The starting design is an antibody Fv directed at an N-acetyltransferase from Actinomycetes, possibly a single domain of it.

Target: MLTITTRTGDYYGDGNRYHIWETHDADGELIAELYISTERNEIMNIEVGEDHRGEGHARALYEAASSQIPVFHAPVAHRTIEGNAFAEAVGGETVAPYPCDCDACNFTEE

Starting design: VH: QVQLVQSGAEVKKPGASVKVSCKAFGYNLTDRNIHWVRQAPGQGLEWVGWINPKNGKTNYAQKFQGRVTMTRDTSISTAYMELSRLRSDDTAVYYCARPPGGSQDIAIWGQGTMVTVSS VL: DIQMTQSPSSVSASVGDRVTIACRASESIETDLNWYQQRPGKAPQLLIYAASILYSGVPSRFSGSGSGTDFTLTINSLQPEDFATYYCQQTFSSTLTFGGGTKLEIK

Folding the sequences together gives this model.
Amino acid sequence: MLTITTRTGDYYGDGNRYHIWETHDADGELIAELYISTERNEIMNIEVGEDHRGEGHARALYEAASSQIPVFHAPVAHRTIEGNAFAEAVGGETVAPYPCDCDACNFTEE
Amino acid sequence: QVQLVQSGAEVKKPGASVKVSCKAFGYNLTDRNIHWVRQAPGQGLEWVGWINPKNGKTNYAQKFQGRVTMTRDTSISTAYMELSRLRSDDTAVYYCARPPGGSQDIAIWGQGTMVTVSS
Amino acid sequence: DIQMTQSPSSVSASVGDRVTIACRASESIETDLNWYQQRPGKAPQLLIYAASILYSGVPSRFSGSGSGTDFTLTINSLQPEDFATYYCQQTFSSTLTFGGGTKLEIK
């Protein structure tokens, strides 16, 4: 039986706070995870174990999170190819525009 | 069958350096941070730091700043920890470990590498 | 760094007993606390993460609770394999720290 749980934490030690949604299998092995920023409820990462891709885990996490909190996709400029494909597949709103000085959003560095 | 396999025990003199390796099996090394944790004989656990093998970014405990260097070679799926200017209180088992995902929940541990520093 | 203080430093108990181990953080770490078990000569094993969530394969006799600064690991109905050293660890800060450990010994 698959189990979906939620908690908070950071992403790869980056010092930020996220809502973390995780899917575990019956043996307790992590299959998929979804990171949502606490600041904007923005999807920051979705990861499905290589052996479990194509089984609907990312959609299931998105739906579970969306049932409890507003969840928004990242701005298109922030999305990976896979993240954009996911957003198109599941639908839903994109986070409201906000100032960003990251490399992906701020290519007019002059 | 995710596994971390470490290099063998080392005996060093004070002032030398040691470089411990950690080879990843069953997954792509770049998918998770690699943490290093040490334990002196009869003592507790002490976090040394982590490396993100995808981009090489590191984060070290303040106690080890300036003496530890963590690196990786993704072509052979191996992470490294080098500790310089060794002293006797660096005698410990050094573990590499990784979380199951993007979190910092260290769950998968190597077998440990004993480093003994004595004159 | 966030300091983690465990108490007691050691506990003697019998098979079947209920044991409670405390961990206190020097500042709030919300629920970002892990518990580890280490048997002699072995690498540590993750028992509980996020203060209360059992890790893969951990028996239900283990439970964790707490938030903020005060956390508890409880072992119900001790088994022979539970005699080990237990460590808490905060994962809130970018620099991780462990508690000093609690050794659980057979009485």

All structures and binding changes here are computational predictions, not laboratory measurements. Numbering is sequential along each chain. Binder residues are marked heavy or light, and unmarked residues belong to the target.

The heavy chain gathers around the target loop carrying Tyr12, which hydrogen-bonds with heavy Asp31, Arg32, Asn33 and Gly102. Heavy Arg32 also pairs with Glu47, and heavy Asp105 with Arg7. Light Tyr49 and the neighbouring CDR-L2 lie against Arg7, while light Glu30 and Asp32 form salt bridges with Arg17.

## Round 1: heavy G102V

Against the starting design, the first parent, heavy G102V loses on predicted affinity. The glycine, in CDR-H3, bonds through its backbone to Tyr12 and Glu33. The variant cannot be placed reliably, so it is only an inference that valine, branched close to the backbone, fits this spot poorly.

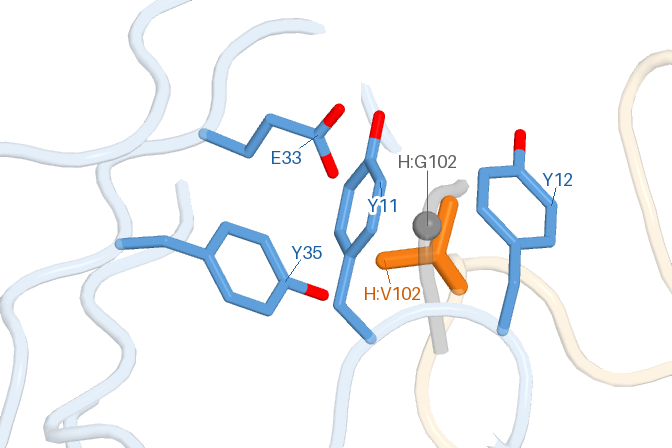
Heavy G102V near Tyr11, Tyr12, Glu33 and Tyr35, with the old residue gray, the new one orange and target residues blue. Here and below, any dashes link polar atoms that lie close in one sampled model; the description keeps to bonds found in a majority of the models.

## Round 2: light S56R

For binding, light S56R is predicted to be detrimental. This CDR-L2 serine bonds to the backbone of Asp27 and rests against Gly28. Arginine may be too long for so close an approach, but the variant gives no dependable structure to check.

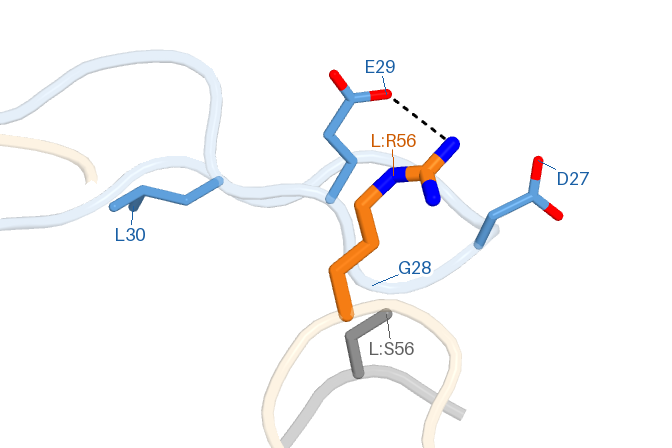
Light S56R beside the target loop from Asp27 to Leu30.

## Round 3: heavy N52I + G102H

One would expect heavy N52I + G102H to bind more tightly than the parent. Heavy Asn52, in CDR-H2, only grazes Tyr12, and isoleucine finds no lasting contact. Heavy His102 keeps the glycine's backbone bonds, lays its ring against Tyr11, Tyr12, Glu33 and Tyr35, and adds a hydrogen bond to Glu33.

Nearby, heavy Gln104 gains contact with Tyr12, heavy Arg32 loses its bond to that tyrosine, and heavy Pro100 leaves Leu30. Filling the space among the tyrosines plausibly helps, but this round cannot separate the two replacements. Both carry forward.

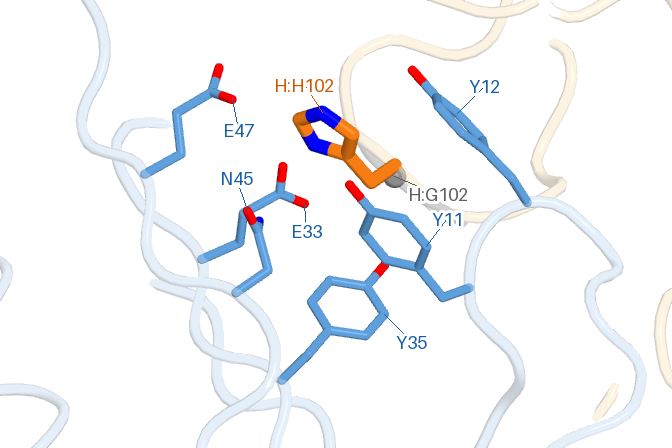
Heavy G102H among Tyr11, Tyr12, Glu33, Tyr35, Asn45 and Glu47.

## Round 4: light I53R

Light I53R increases predicted affinity and joins the parent. Before the replacement, this CDR-L2 isoleucine merely brushes Thr5. Arginine bonds to Thr5 and the backbone of Thr6, lies along Arg7 and forms a salt bridge with Glu22. These polar contacts appear to outweigh the cost of putting a positive charge beside Arg7.

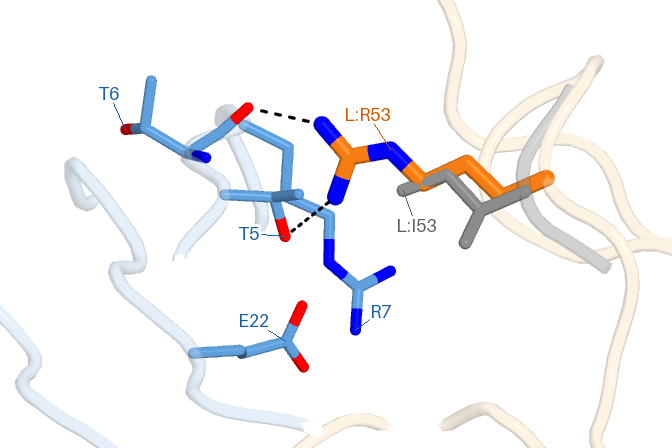
Light I53R with Thr5, Thr6, Arg7 and Glu22.

## Round 5: light D32P + S93H

Light D32P + S93H loses to the parent on modelled affinity. In CDR-L1, proline gives up the aspartate's salt bridge to Arg17 and only skims Thr8 and Arg17. Light position 93, in CDR-L3, hardly reaches Asp10 with either side chain, while heavy Ile52 gains contact with Tyr12. The lost bridge is a plausible cause, though neither replacement is tested alone.

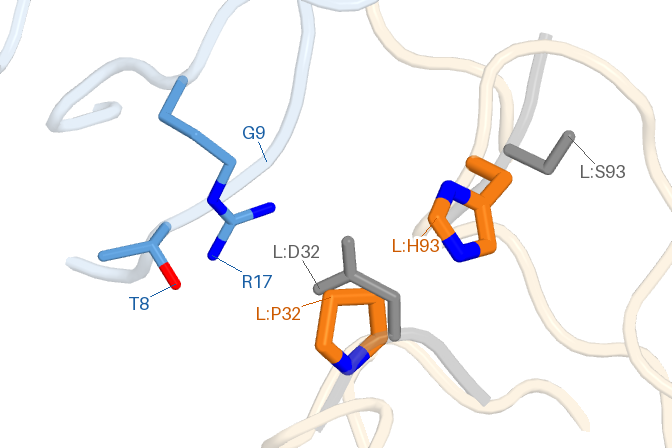
Light D32P + S93H with Thr8, Gly9 and Arg17.

## Round 6: heavy S103I

Heavy S103I is computed to be strongly detrimental to binding. In the parent, this CDR-H3 serine bonds through its backbone to Tyr35. With isoleucine, no trustworthy arrangement of the complex emerges. A bulky hydrophobic side chain may keep the loop from seating.

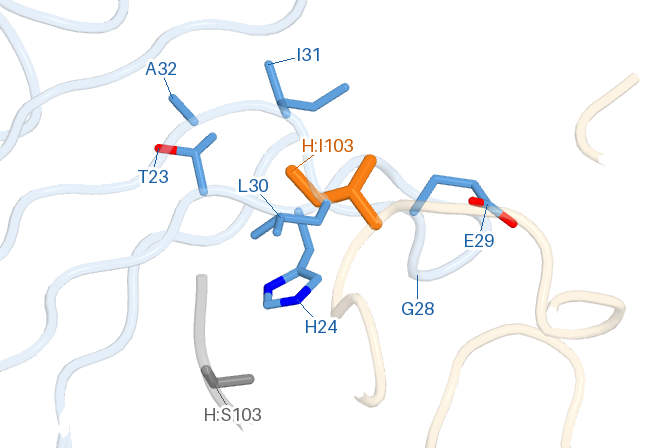
Heavy S103I laid onto the parent's pose, with Thr23, His24 and Gly28 through Ala32.

## Round 7: heavy H102S

Heavy H102S is expected to bind far more weakly than the parent. The parent's histidine nestles against Tyr11, Tyr12, Tyr35 and Glu47 and hydrogen-bonds to Tyr12, Glu33 and Glu47. Serine is probably too short to do the same, although the variant's placement is too uncertain to show it.

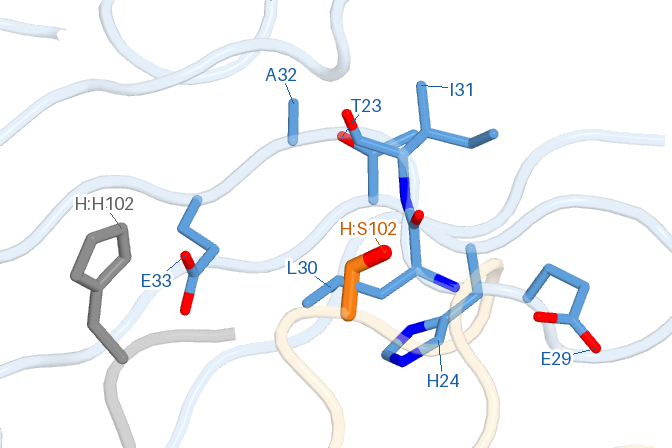
Heavy H102S laid onto the parent's pose, with Thr23, His24 and Glu29 through Glu33.

## Round 8: light R53N

Light R53N decreases predicted affinity. Asparagine keeps the bond to the Thr6 backbone but loses Thr5, Arg7 and the Glu22 salt bridge, which suggests that arginine's reach and charge matter.

Contacts also shift elsewhere. Heavy Arg98 pairs with Glu29, light Tyr55 bonds to the Gly28 backbone, and light Tyr49 trades His24 for Thr5. Heavy Asp31 loses its bond to Tyr12, and heavy His102 leaves Tyr35. The arginine stays.

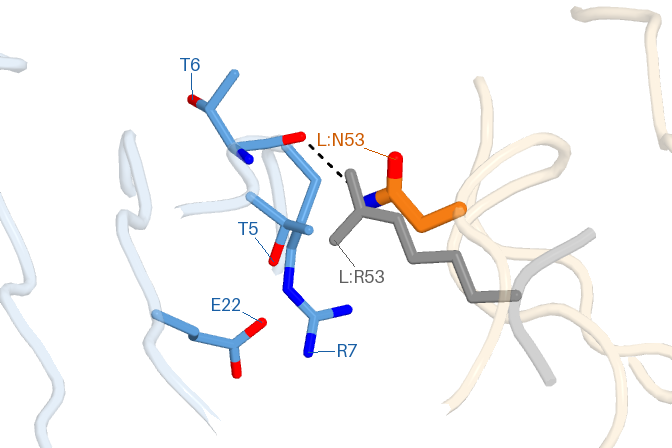
Light R53N with Thr5, Thr6, Arg7 and Glu22.

## Round 9: heavy H102K

Against the parent, heavy H102K wins on predicted affinity and carries forward. Lysine preserves the backbone bonds to Tyr12 and Glu33 and runs alongside Tyr11, Tyr12, Glu33 and Tyr35. The histidine's side-chain hydrogen bonds give way to a salt bridge with Glu47, and heavy Ile52 comes to rest on Tyr12. A long hydrocarbon stem with a positive tip seems well matched to a site that is both aromatic and acidic.

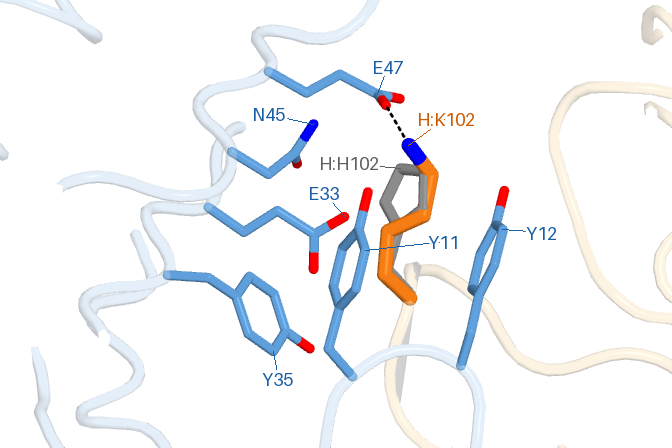
Heavy H102K among Tyr11, Tyr12, Glu33, Tyr35, Asn45 and Glu47.

## Round 10: light S94G

As far as modelled binding goes, light S94G is detrimental. The CDR-L3 serine makes only glancing contact with Gly13 and Gly15, and glycine makes none that persists. So small a change in contacts does not explain the result, though glycine may loosen the loop.

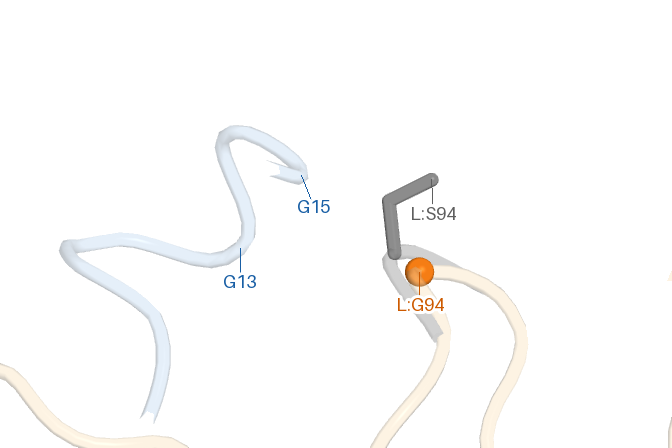
Light S94G near Gly13 and Gly15.

## Round 11: heavy I52L

One would expect heavy I52L to bind more tightly, and it becomes the parent. Both side chains lean on Tyr12. The visible difference is at heavy Lys102, which adds a salt bridge with Glu33 and a hydrogen bond to Asn45. Leucine's different branching may let the residues around Tyr12 settle more favorably.

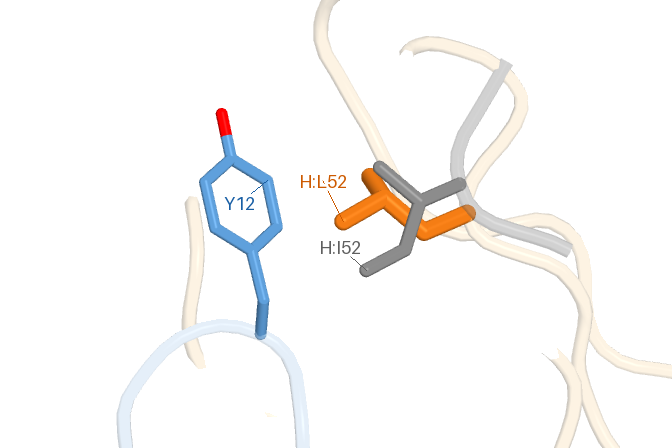
Heavy I52L beside Tyr12.

## Round 12: heavy K102G

Heavy K102G, a return to the starting residue, lowers computed affinity. The backbone bonds to Tyr12 and Glu33 survive, but the packing among the tyrosines, the bridges to Glu33 and Glu47 and the bond to Asn45 all go. This comparison isolates the lysine side chain, which appears to contribute beyond what the backbone provides.

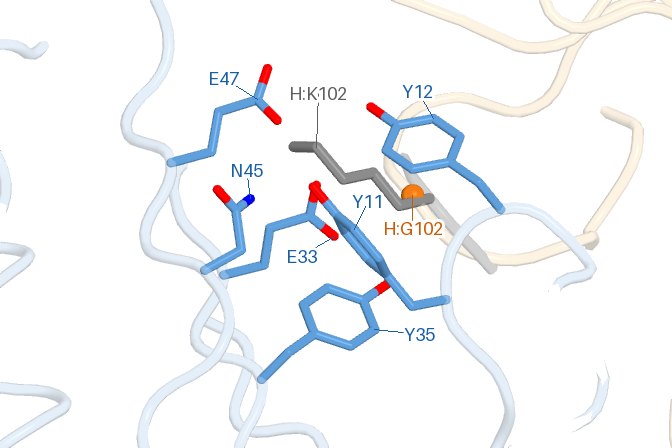
Heavy K102G among Tyr11, Tyr12, Glu33, Tyr35, Asn45 and Glu47.

## Round 13: heavy S103M

Heavy S103M loses heavily to the parent on predicted affinity. Methionine keeps the backbone bond to Tyr35 and adds contact with Arg7, Gly9, Ile20 and Tyr35. However, heavy Asp31, Asn33 and Lys102 all lose hydrogen bonds to Tyr12. Together with the isoleucine result, this suggests that bulk here disturbs the heavy chain's seating by more than new packing can repay.

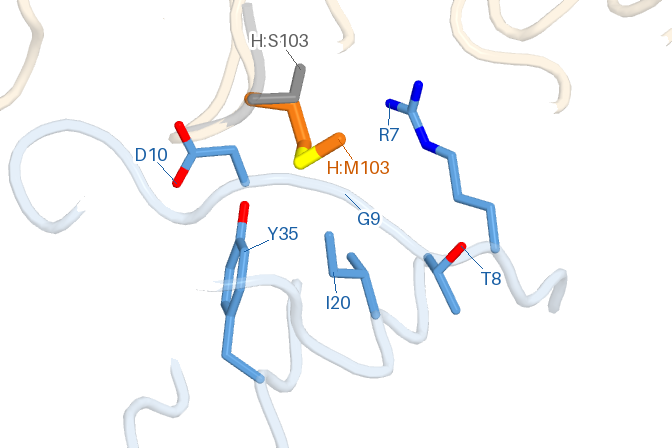
Heavy S103M with Arg7 through Asp10, Ile20 and Tyr35.

## Round 14: light Y49D + A50I

Light Y49D + A50I is predicted to be severely detrimental. Light Tyr49, a framework residue, lies against Arg7 and bonds to His24, while light Ala50 in CDR-L2 scarcely meets Arg7. The variant has no reliable placement. Losing the ring, putting an acid near Glu22 or crowding Arg7 could each contribute, and the two replacements cannot be judged separately.

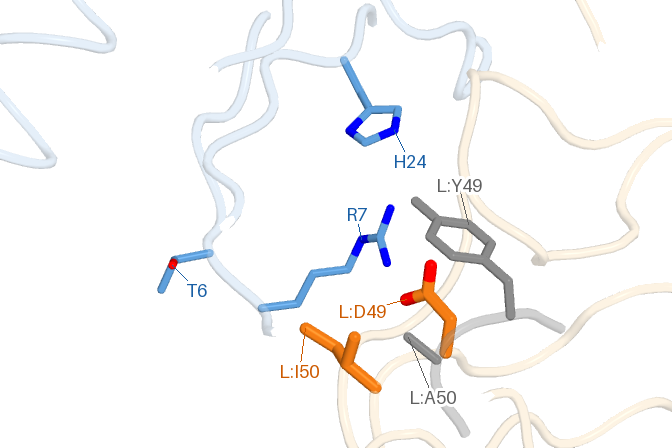
Light Y49D + A50I with Thr6, Arg7 and His24.

## Round 15: light D32L

Light D32L is expected to bind much more weakly than the parent. Leucine touches Gly9 and Arg17 but cannot form the aspartate's salt bridge, and heavy Lys102 loses its packing against Glu33. As with the earlier proline variant, the result is consistent with Arg17 needing a negative partner here.

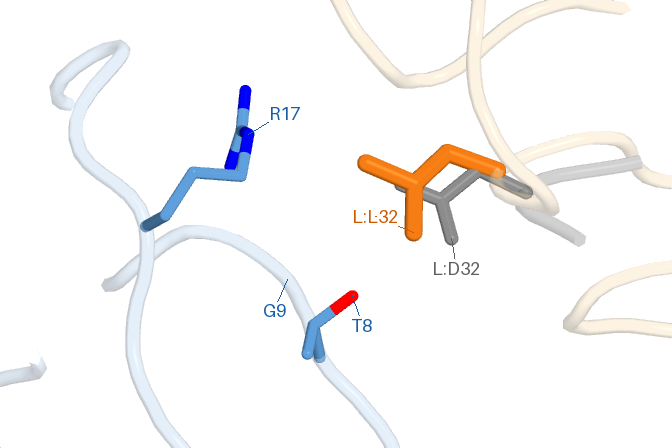
Light D32L with Thr8, Gly9 and Arg17.

## What the target wants

The best design is the one from round 11, carrying heavy N52L + G102K and light I53R. It is predicted to bind far better than the start, with a confidently modelled interface.

Final design: VH: QVQLVQSGAEVKKPGASVKVSCKAFGYNLTDRNIHWVRQAPGQGLEWVGWILPKNGKTNYAQKFQGRVTMTRDTSISTAYMELSRLRSDDTAVYYCARPPGKSQDIAIWGQGTMVTVSS VL: DIQMTQSPSSVSASVGDRVTIACRASESIETDLNWYQQRPGKAPQLLIYAASRLYSGVPSRFSGSGSGTDFTLTINSLQPEDFATYYCQQTFSSTLTFGGGTKLEIK

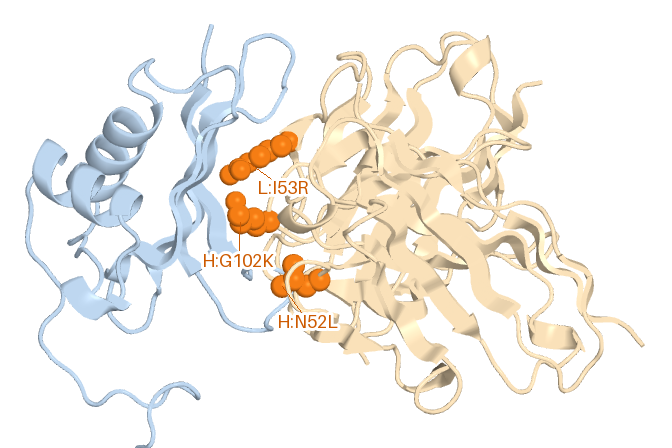
The final complex, with the target pale blue, the binder pale orange and side chains that differ from the start as orange spheres.

The predictions favor a long, positive side chain at heavy 102. Lysine does best of those tried, lying among Tyr11, Tyr12 and Tyr35 and reaching Glu33 and Glu47. Around it, they favor leucine over isoleucine at heavy 52, a small serine at heavy 103, and intact bonds to Tyr12 from heavy Asp31, Asn33 and the heavy 102 backbone.

On the light chain, they favor arginine at 53 to reach Glu22 and aspartate at 32 to pair with Arg17. They also support keeping light Ser56 and Ser94, as well as light Tyr49 and Ala50, which are tested only as a pair.

The same predictions argue against short side chains at heavy 102, hydrophobic bulk at heavy 103, arginine at light 56 and glycine at light 94. Extra packing is unlikely to help if it costs a salt bridge or the hydrogen bonds to Tyr12.